Interviewer: The target is a nucleotide-binding universal stress protein of the UspA family, from Betaproteobacteria.

Target sequence: MHKILVAVDGSASALRALDAILARVADLKSGAELHLVNVQYPLHGEVASFIDAAQIKQYHQEEGDRALAEAVQKVAAAGVPYVAKVRVGRPEQSLLEYVKEQGCSEMVLGAQGVGSFSSMLMGSVATKILHVSPCPVLLVR

Starting nanobody, numbered sequentially along its chain: EVQLVESGGGLVQAGGSLRLSCVASGITGGLKDVAWYRQPPGNERDWVATIFSTSLFYADSVKGRFTVSRDNAKNTLYLQMNSLEPEDTATYYCWDSDYIIWGQGTLVTVSS

Predicted structure:
Amino acid sequence: MHKILVAVDGSASALRALDAILARVADLKSGAELHLVNVQYPLHGEVASFIDAAQIKQYHQEEGDRALAEAVQKVAAAGVPYVAKVRVGRPEQSLLEYVKEQGCSEMVLGAQGVGSFSSMLMGSVATKILHVSPCPVLLVR
Amino acid sequence: EVQLVESGGGLVQAGGSLRLSCVASGITGGLKDVAWYRQPPGNERDWVATIFSTSLFYADSVKGRFTVSRDNAKNTLYLQMNSLEPEDTATYYCWDSDYIIWGQGTLVTVSS
Repeated sequence: MHKILVAVDGSASALRALDAILARVADLKSGAELHLVNVQYPLHGEVASFIDAAQIKQYHQEEGDRALAEAVQKVAAAGVPYVAKVRVGRPEQSLLEYVKEQGCSEMVLGAQGVGSFSSMLMGSVATKILHVSPCPVLLVR
Repeated sequence: EVQLVESGGGLVQAGGSLRLSCVASGITGGLKDVAWYRQPPGNERDWVATIFSTSLFYADSVKGRFTVSRDNAKNTLYLQMNSLEPEDTATYYCWDSDYIIWGQGTLVTVSS
């Protein structure tokens, strides 16, 4: 069973990356399990001081689930086994940690992040991961 | 040990209704990312419906006829199937993504 990390940040680039890997895994004889991971930046100090730790955790979970919802629908419709996870932290660190923790054999990223309007620029998360990733990285424009 | 057990399948005439249940045991934190799939005789397993967090998704072939729901007090996932057609004949499986586990299935047969 191949465990493939797909980073999902709500961008069109991330969804195109998901479409690309779904097309590829349809032909895999050994099967694949997709790990759809959204990384939330931690709430900042002033906002965090008004709510308790349980509420902060709920907030990040709800925001992450919202970012994951379209990806989940696509993967479910494709019939591919999957998990959807929300992590809190810096994206590049969280994704690399996830790969090591879960034993992912591959990471799939959109080449651009949310809000980018330049197709010629590679996202900062993707750039950092390419320098240090312990597994193959599929970048999709 | 986590287990999913489906029930409620059976023989029903076209146009009829059935309610399937999937009871989860050994889980913590409730049913959050769960789905129904079905395998028609001699065919591959097809997606039917998903609950993801607060979102509900349905395959086009069942929209308007099937309703997925859950009762987390009972750790039970439901599928209400109305206006059944012979093409709905299949073994129905529940799936929990958090535990990466399938149920054993319950057979639904829809006759003319």

Designer: All structures and binding outcomes here are computed predictions, not measurements.

Interviewer: The first variant swaps F to S at position 52 and S to A at 55 in CDR2, with W to Y at 95 and I to M at 100 in CDR3. What do the old residues touch?

Designer: F52 lies against the target's D65, L68, A69, V72 and A84. W95 meets target P81, I100 meets target E33 and V83, and S55 has no steady partner. The variant is predicted to bind worse and cannot be placed reliably. Losing the ring at 52 may matter, but the swaps arrive together. The starting design remains our reference.

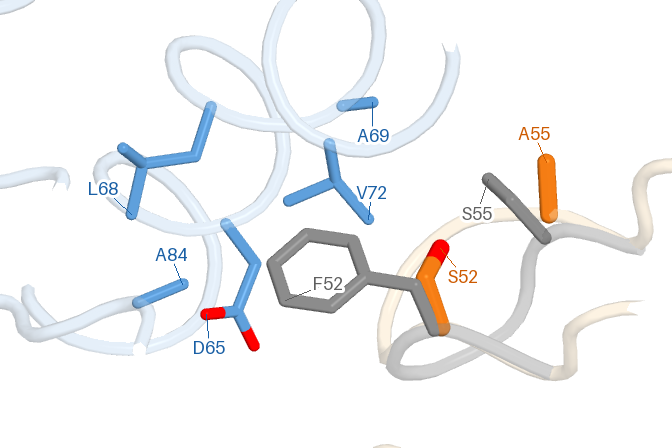
F52S and S55A overlaid on the earlier pose, with old side chains gray, new ones orange, and target D65, L68, A69, V72 and A84 blue. These views use one predicted model apiece and draw its polar contacts as dashes; some don't hold up in repeat predictions, and the text doesn't count them.

Interviewer: What about S to I at position 55 alone?

Designer: Replacing this unengaged serine gives worse predicted binding. The isoleucine only grazes target A69, and the binder's K32 gains contact with target Q61. Those contacts don't explain the decline.

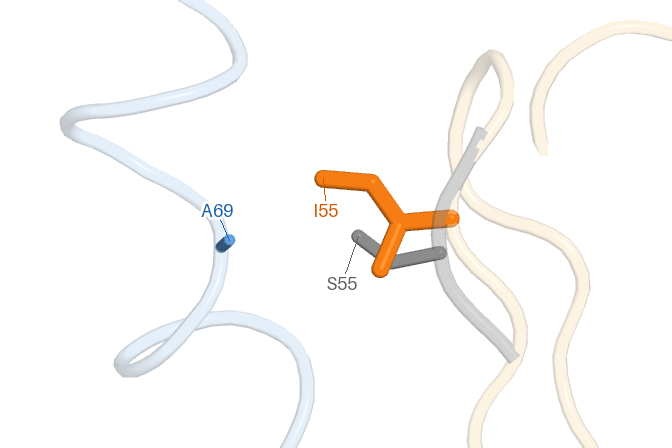
S55I beside target A69.

Interviewer: Next come K to Y at position 32 and D to N at 33 in CDR1, T to S at 54, and D to N at 98.

Designer: K32 and T54 have no steady partners, D33 touches and hydrogen-bonds to target Y82, and D98 brushes target K85. This variant is predicted to bind far better and becomes the reference. Y32 rests against target D65 and hydrogen-bonds to it and Q61. N33 keeps the Y82 contacts, while S54 and N98 make no steady ones. Tyrosine's ring and hydroxyl plausibly suit that polar stretch of helix, though this variant cannot apportion credit.

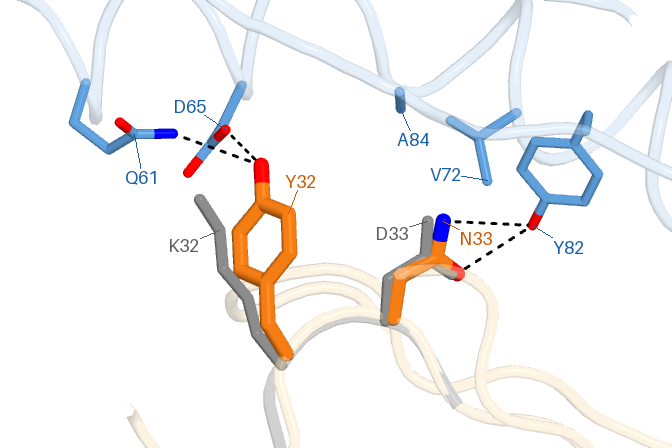
K32Y and D33N with target Q61, D65, V72, Y82 and A84.

Interviewer: And I to A at position 100?

Designer: The isoleucine sits against E33 and V83 on the target's strands. With alanine, predicted binding is far worse. It hardly reaches either residue, and the binder's framework Y37 loses a hydrogen bond to the backbone of target A76, although binder Y32 gains packing against target Q61. A methyl group seems too small for this spot.

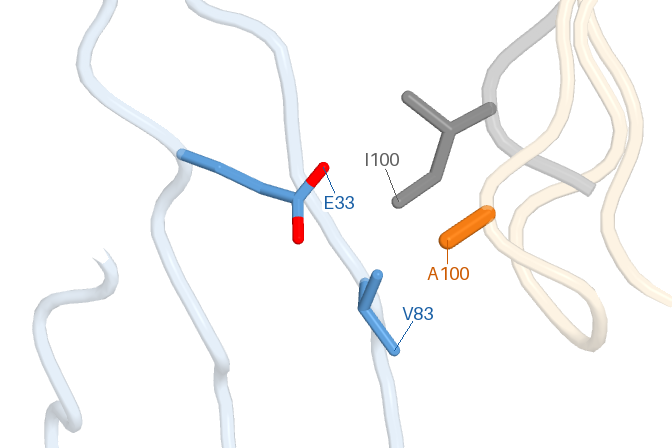
I100A with target E33 and V83.

Interviewer: Suppose Y goes back to K at position 32.

Designer: That removes the tyrosine bonded to target Q61 and D65. The variant is predicted to bind far worse, with no dependable pose. This isolates Y32 as important to the reference, probably because a flexible lysine cannot match its combination of packing and hydrogen bonding.

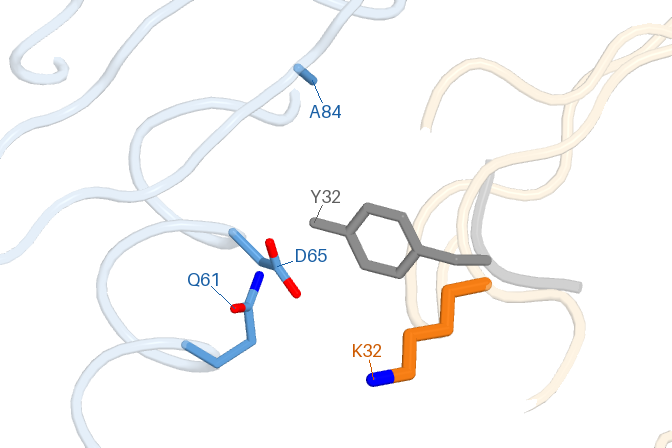
Y32K with target Q61, D65 and A84.

Interviewer: What happens with Y to N at position 99?

Designer: This CDR3 tyrosine has no lasting contact with the target. The swap is predicted to bind better, so it joins the reference. The asparagine has no such contact either, leaving the gain unexplained by the interface. An effect on the loop's shape is one possibility.

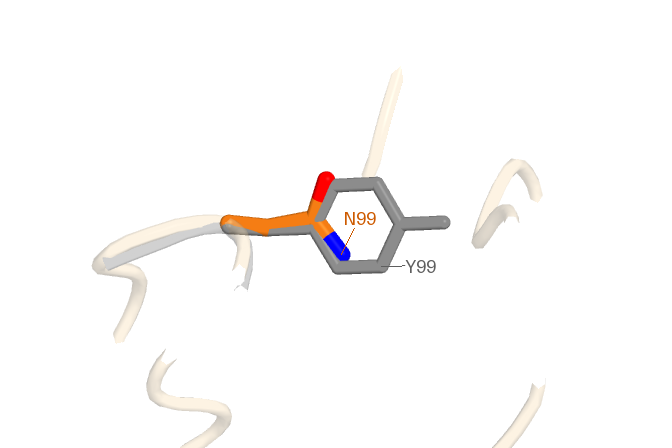
Y99N, with no target residue close enough to be drawn.

Interviewer: Nearby, how does S to N at position 97 fare?

Designer: The serine nestles against target Y82 and hydrogen-bonds to its backbone. Asparagine is predicted to bind far worse, and its placement is uncertain. It can also hydrogen-bond, but may be too large to sit so close to the strand.

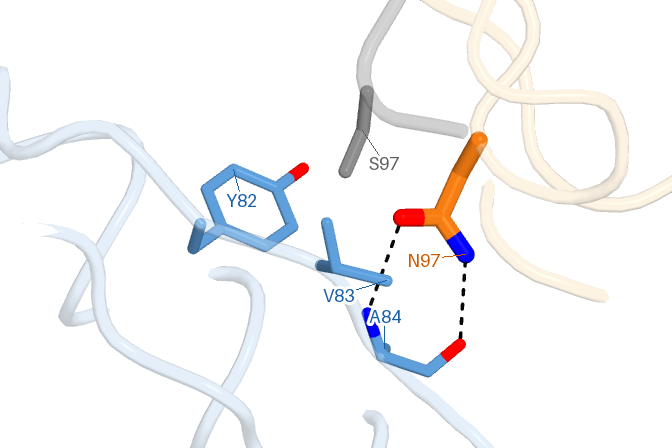
S97N with target Y82, V83 and A84.

Interviewer: Then I to L at position 100?

Designer: Starting again from isoleucine against target E33 and V83, the prediction is better binding, and this becomes the reference. Leucine keeps both contacts and adds target P81, while the binder's N98 now leans on target V83. Leucine is the same size but branches farther from the backbone, which apparently fits this surface more closely.

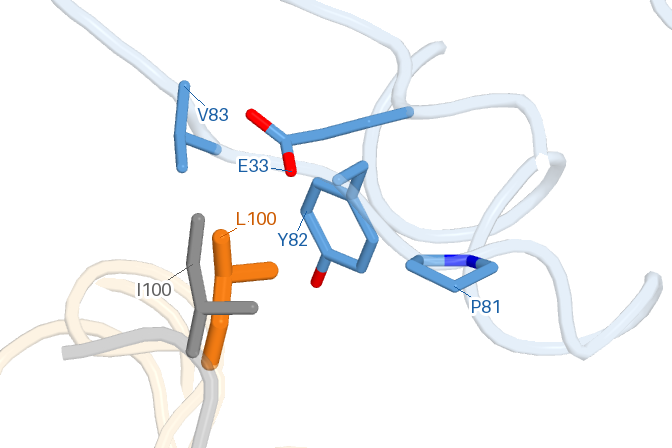
I100L with target E33, P81, Y82 and V83.

Interviewer: What does N to L at position 98 do?

Designer: In the reference, the asparagine touches target V83 and hydrogen-bonds to the backbone of target A84. Predicted binding becomes far worse. Leucine loses both interactions and merely skims target K85. An exposed strand backbone offers polar groups, which a hydrocarbon side chain cannot satisfy, and that likely accounts for the loss.

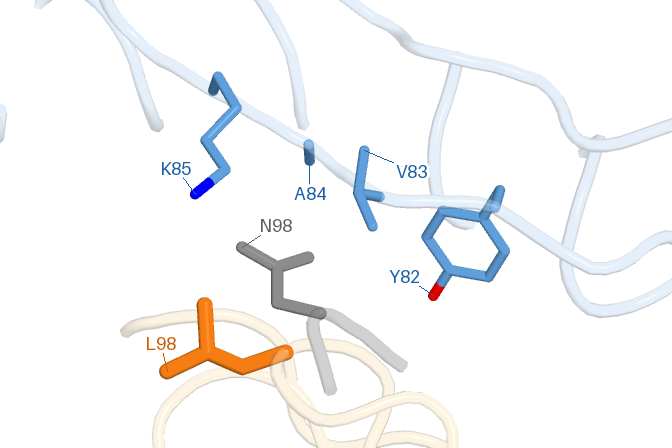
N98L with target Y82, V83, A84 and K85.

Interviewer: Back in CDR2, what about F to H at position 57?

Designer: The phenylalanine covers A69 and Q73 on the target's helix. Histidine is predicted to bind far worse, even though it retains both contacts and adds a hydrogen bond to Q73. The contacts alone don't explain that. Perhaps the larger, less polar ring is worth more here than the extra bond.

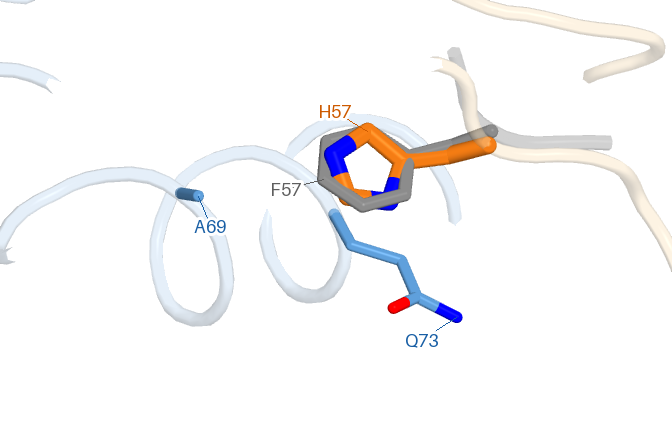
F57H with target A69 and Q73.

Interviewer: How about Y to E at position 32?

Designer: Giving up tyrosine's hold on target Q61 and D65 leaves a variant predicted to bind worse. Glutamate finds no steady partner, and the binder's N98 also loses its contacts with target V83 and A84. The missing ring and a negative charge near D65 could both contribute.

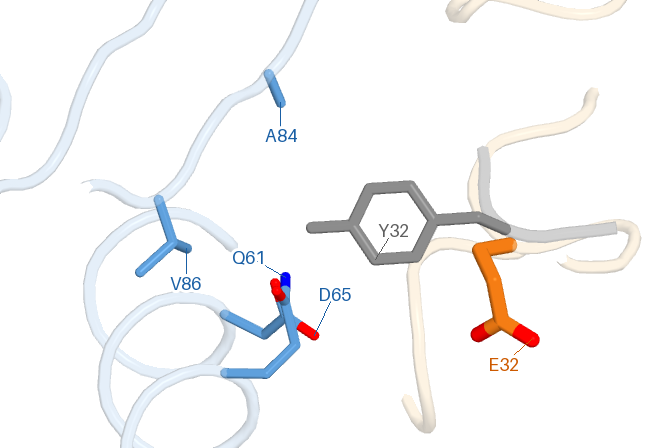
Y32E with target Q61, D65, A84 and V86.

Interviewer: And F to L at position 52?

Designer: That ring spans the target's helix at D65, L68, A69 and V72, and reaches its strand at A84. With leucine, the nanobody is predicted to bind far worse and has no convincing pose. Being hydrophobic is apparently not enough, and this patch seems to need a broad, flat side chain.

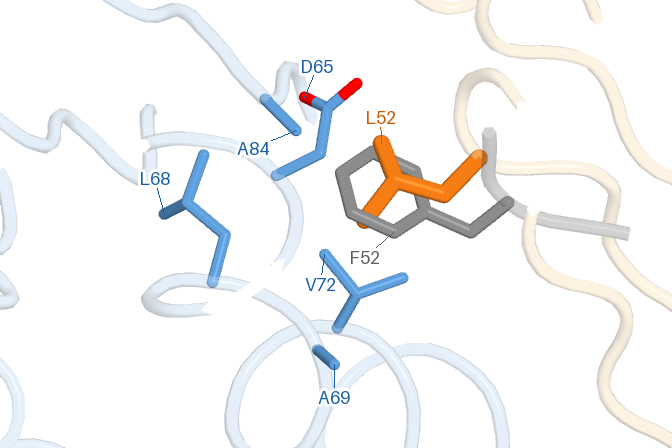
F52L with target D65, L68, A69, V72 and A84.

Interviewer: What follows from S to R at position 97?

Designer: This replaces the serine bonded to the backbone of target Y82. Far worse binding is predicted, without a trustworthy placement. Arginine and asparagine differ in charge but both outsize serine, which suggests limited room.

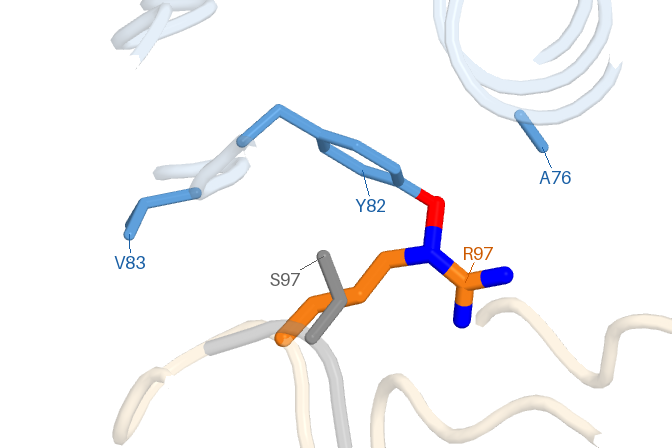
S97R with target A76, Y82 and V83.

Interviewer: Now take Y to K at position 32, N to D at 33, S to T at 54 and N to D at 98.

Designer: On the target, Y32 engages Q61 and D65, N33 engages Y82, and N98 engages V83 and A84, while S54 is free. Restoring the starting residues is predicted to make binding far worse. K32 forms a salt bridge with target D65, D33 keeps the Y82 contacts, and T54 stays free. D98 only brushes target A84 and K85. The salt bridge apparently cannot make up for what is lost at 32 and 98, though their shares are unresolved.

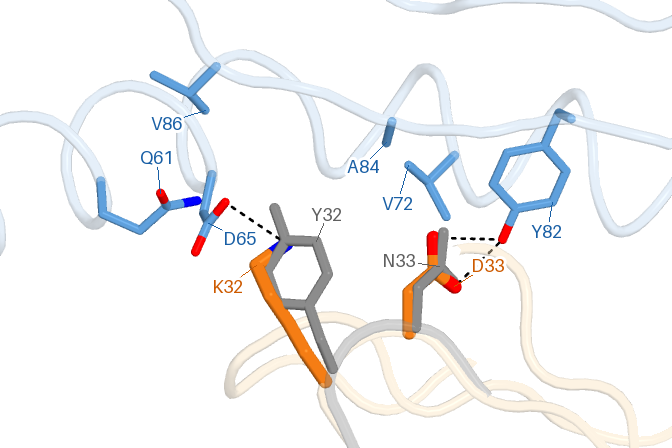
Y32K and N33D with target Q61, D65, V72, Y82, A84 and V86.

Interviewer: What of S to N at position 97, now that the reference carries L100?

Designer: The serine still touches target Y82 and bonds to its backbone. Once more, asparagine is predicted to bind far worse and yields no reliable pose. The nearby leucine does not seem to make room for it.

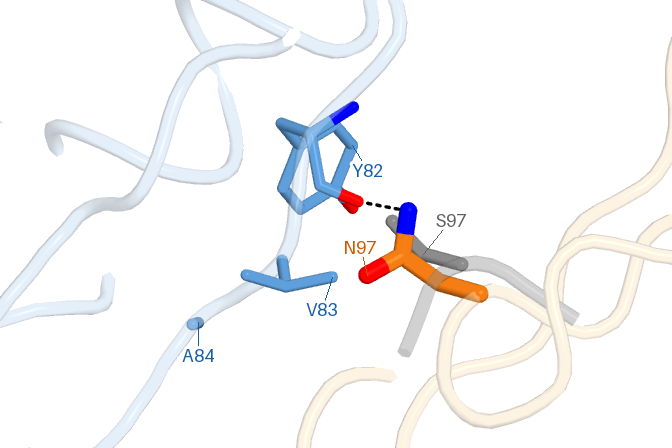
S97N with target Y82, V83 and A84.

Interviewer: Consider Y to D at position 32, F to S at 52, F to I at 57 and L to M at 100.

Designer: The three rings line the target's helix from Q61 to Q73, and L100 meets target E33, P81 and V83. The combination is predicted to bind far worse, and its position on the target is unclear. Stripping away the aromatics is a plausible cause, but no single swap can be blamed.

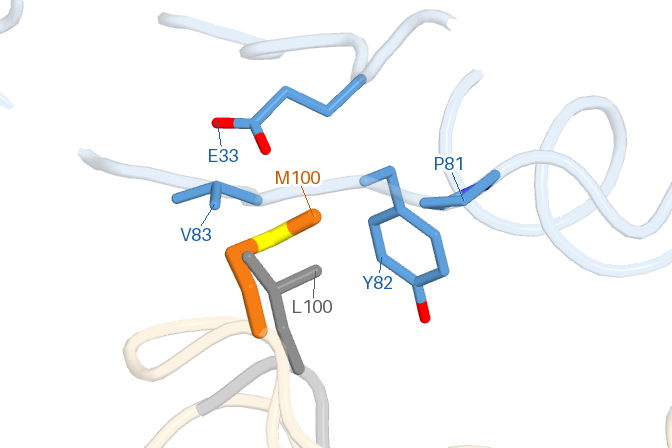
L100M with target E33, P81, Y82 and V83.

Interviewer: And Y to H at position 32, F to Y at 52, S to R at 55 and N to M at 98?

Designer: On the target, Y32 holds Q61 and D65, F52 covers the patch around L68 and V72, S55 grazes A69, and N98 meets V83 and A84. Binding is predicted to be far worse. H32 keeps only a hydrogen bond to D65, while Y52 preserves the old packing and also bonds to D65. R55 touches A69 but brings a positive charge near target R66, and M98 scarcely reaches target K85. Repulsion and lost contacts may outweigh the new bond, so Y52 cannot be judged separately.

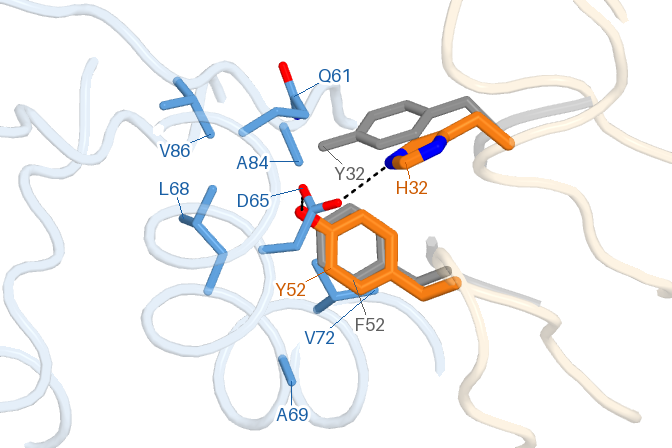
F52Y and Y32H with target Q61, D65, L68, A69, V72, A84 and V86.

Interviewer: Which design comes out best overall?

Designer: The reference carrying K to Y at 32, D to N at 33, T to S at 54, D to N at 98, Y to N at 99 and I to L at 100. It is predicted to bind far better than the start, with a confidently modelled interface.

Final sequence: EVQLVESGGGLVQAGGSLRLSCVASGITGGLYNVAWYRQPPGNERDWVATIFSSSLFYADSVKGRFTVSRDNAKNTLYLQMNSLEPEDTATYYCWDSNNLIWGQGTLVTVSS

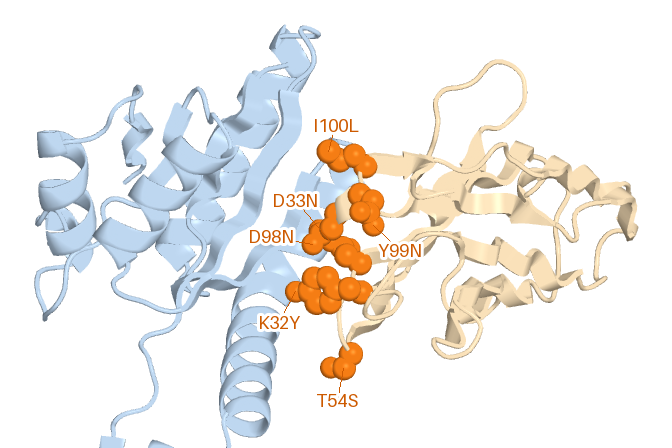
The final complex, with the target pale blue, the binder pale orange and side chains that differ from the start as orange spheres.

Interviewer: So what does this target want from a binder?

Designer: Along its helix, the predictions favor aromatic rings: binder Y32 bonding to Q61 and D65, F52 over the patch around L68 and V72, and F57 against A69 and Q73. Binder S53 also bonds to target D65, and framework Y37 and W47 meet the helix near A76, though these three are never varied.

Along the target's strand, they favor compact polar residues, with binder S97 and N98 bonding to the backbone of Y82 and A84, and binder N33 also engaging Y82. Leucine at 100 suits target E33, P81 and V83, and asparagine at 99 is preferred to tyrosine without steady contact.

They argue against smaller or non-aromatic replacements for the rings, charge at 32, isoleucine at 55, enlarging 97, a hydrophobic side chain at 98 and shrinking 100. An added hydrogen bond or salt bridge does not by itself ensure better predicted binding.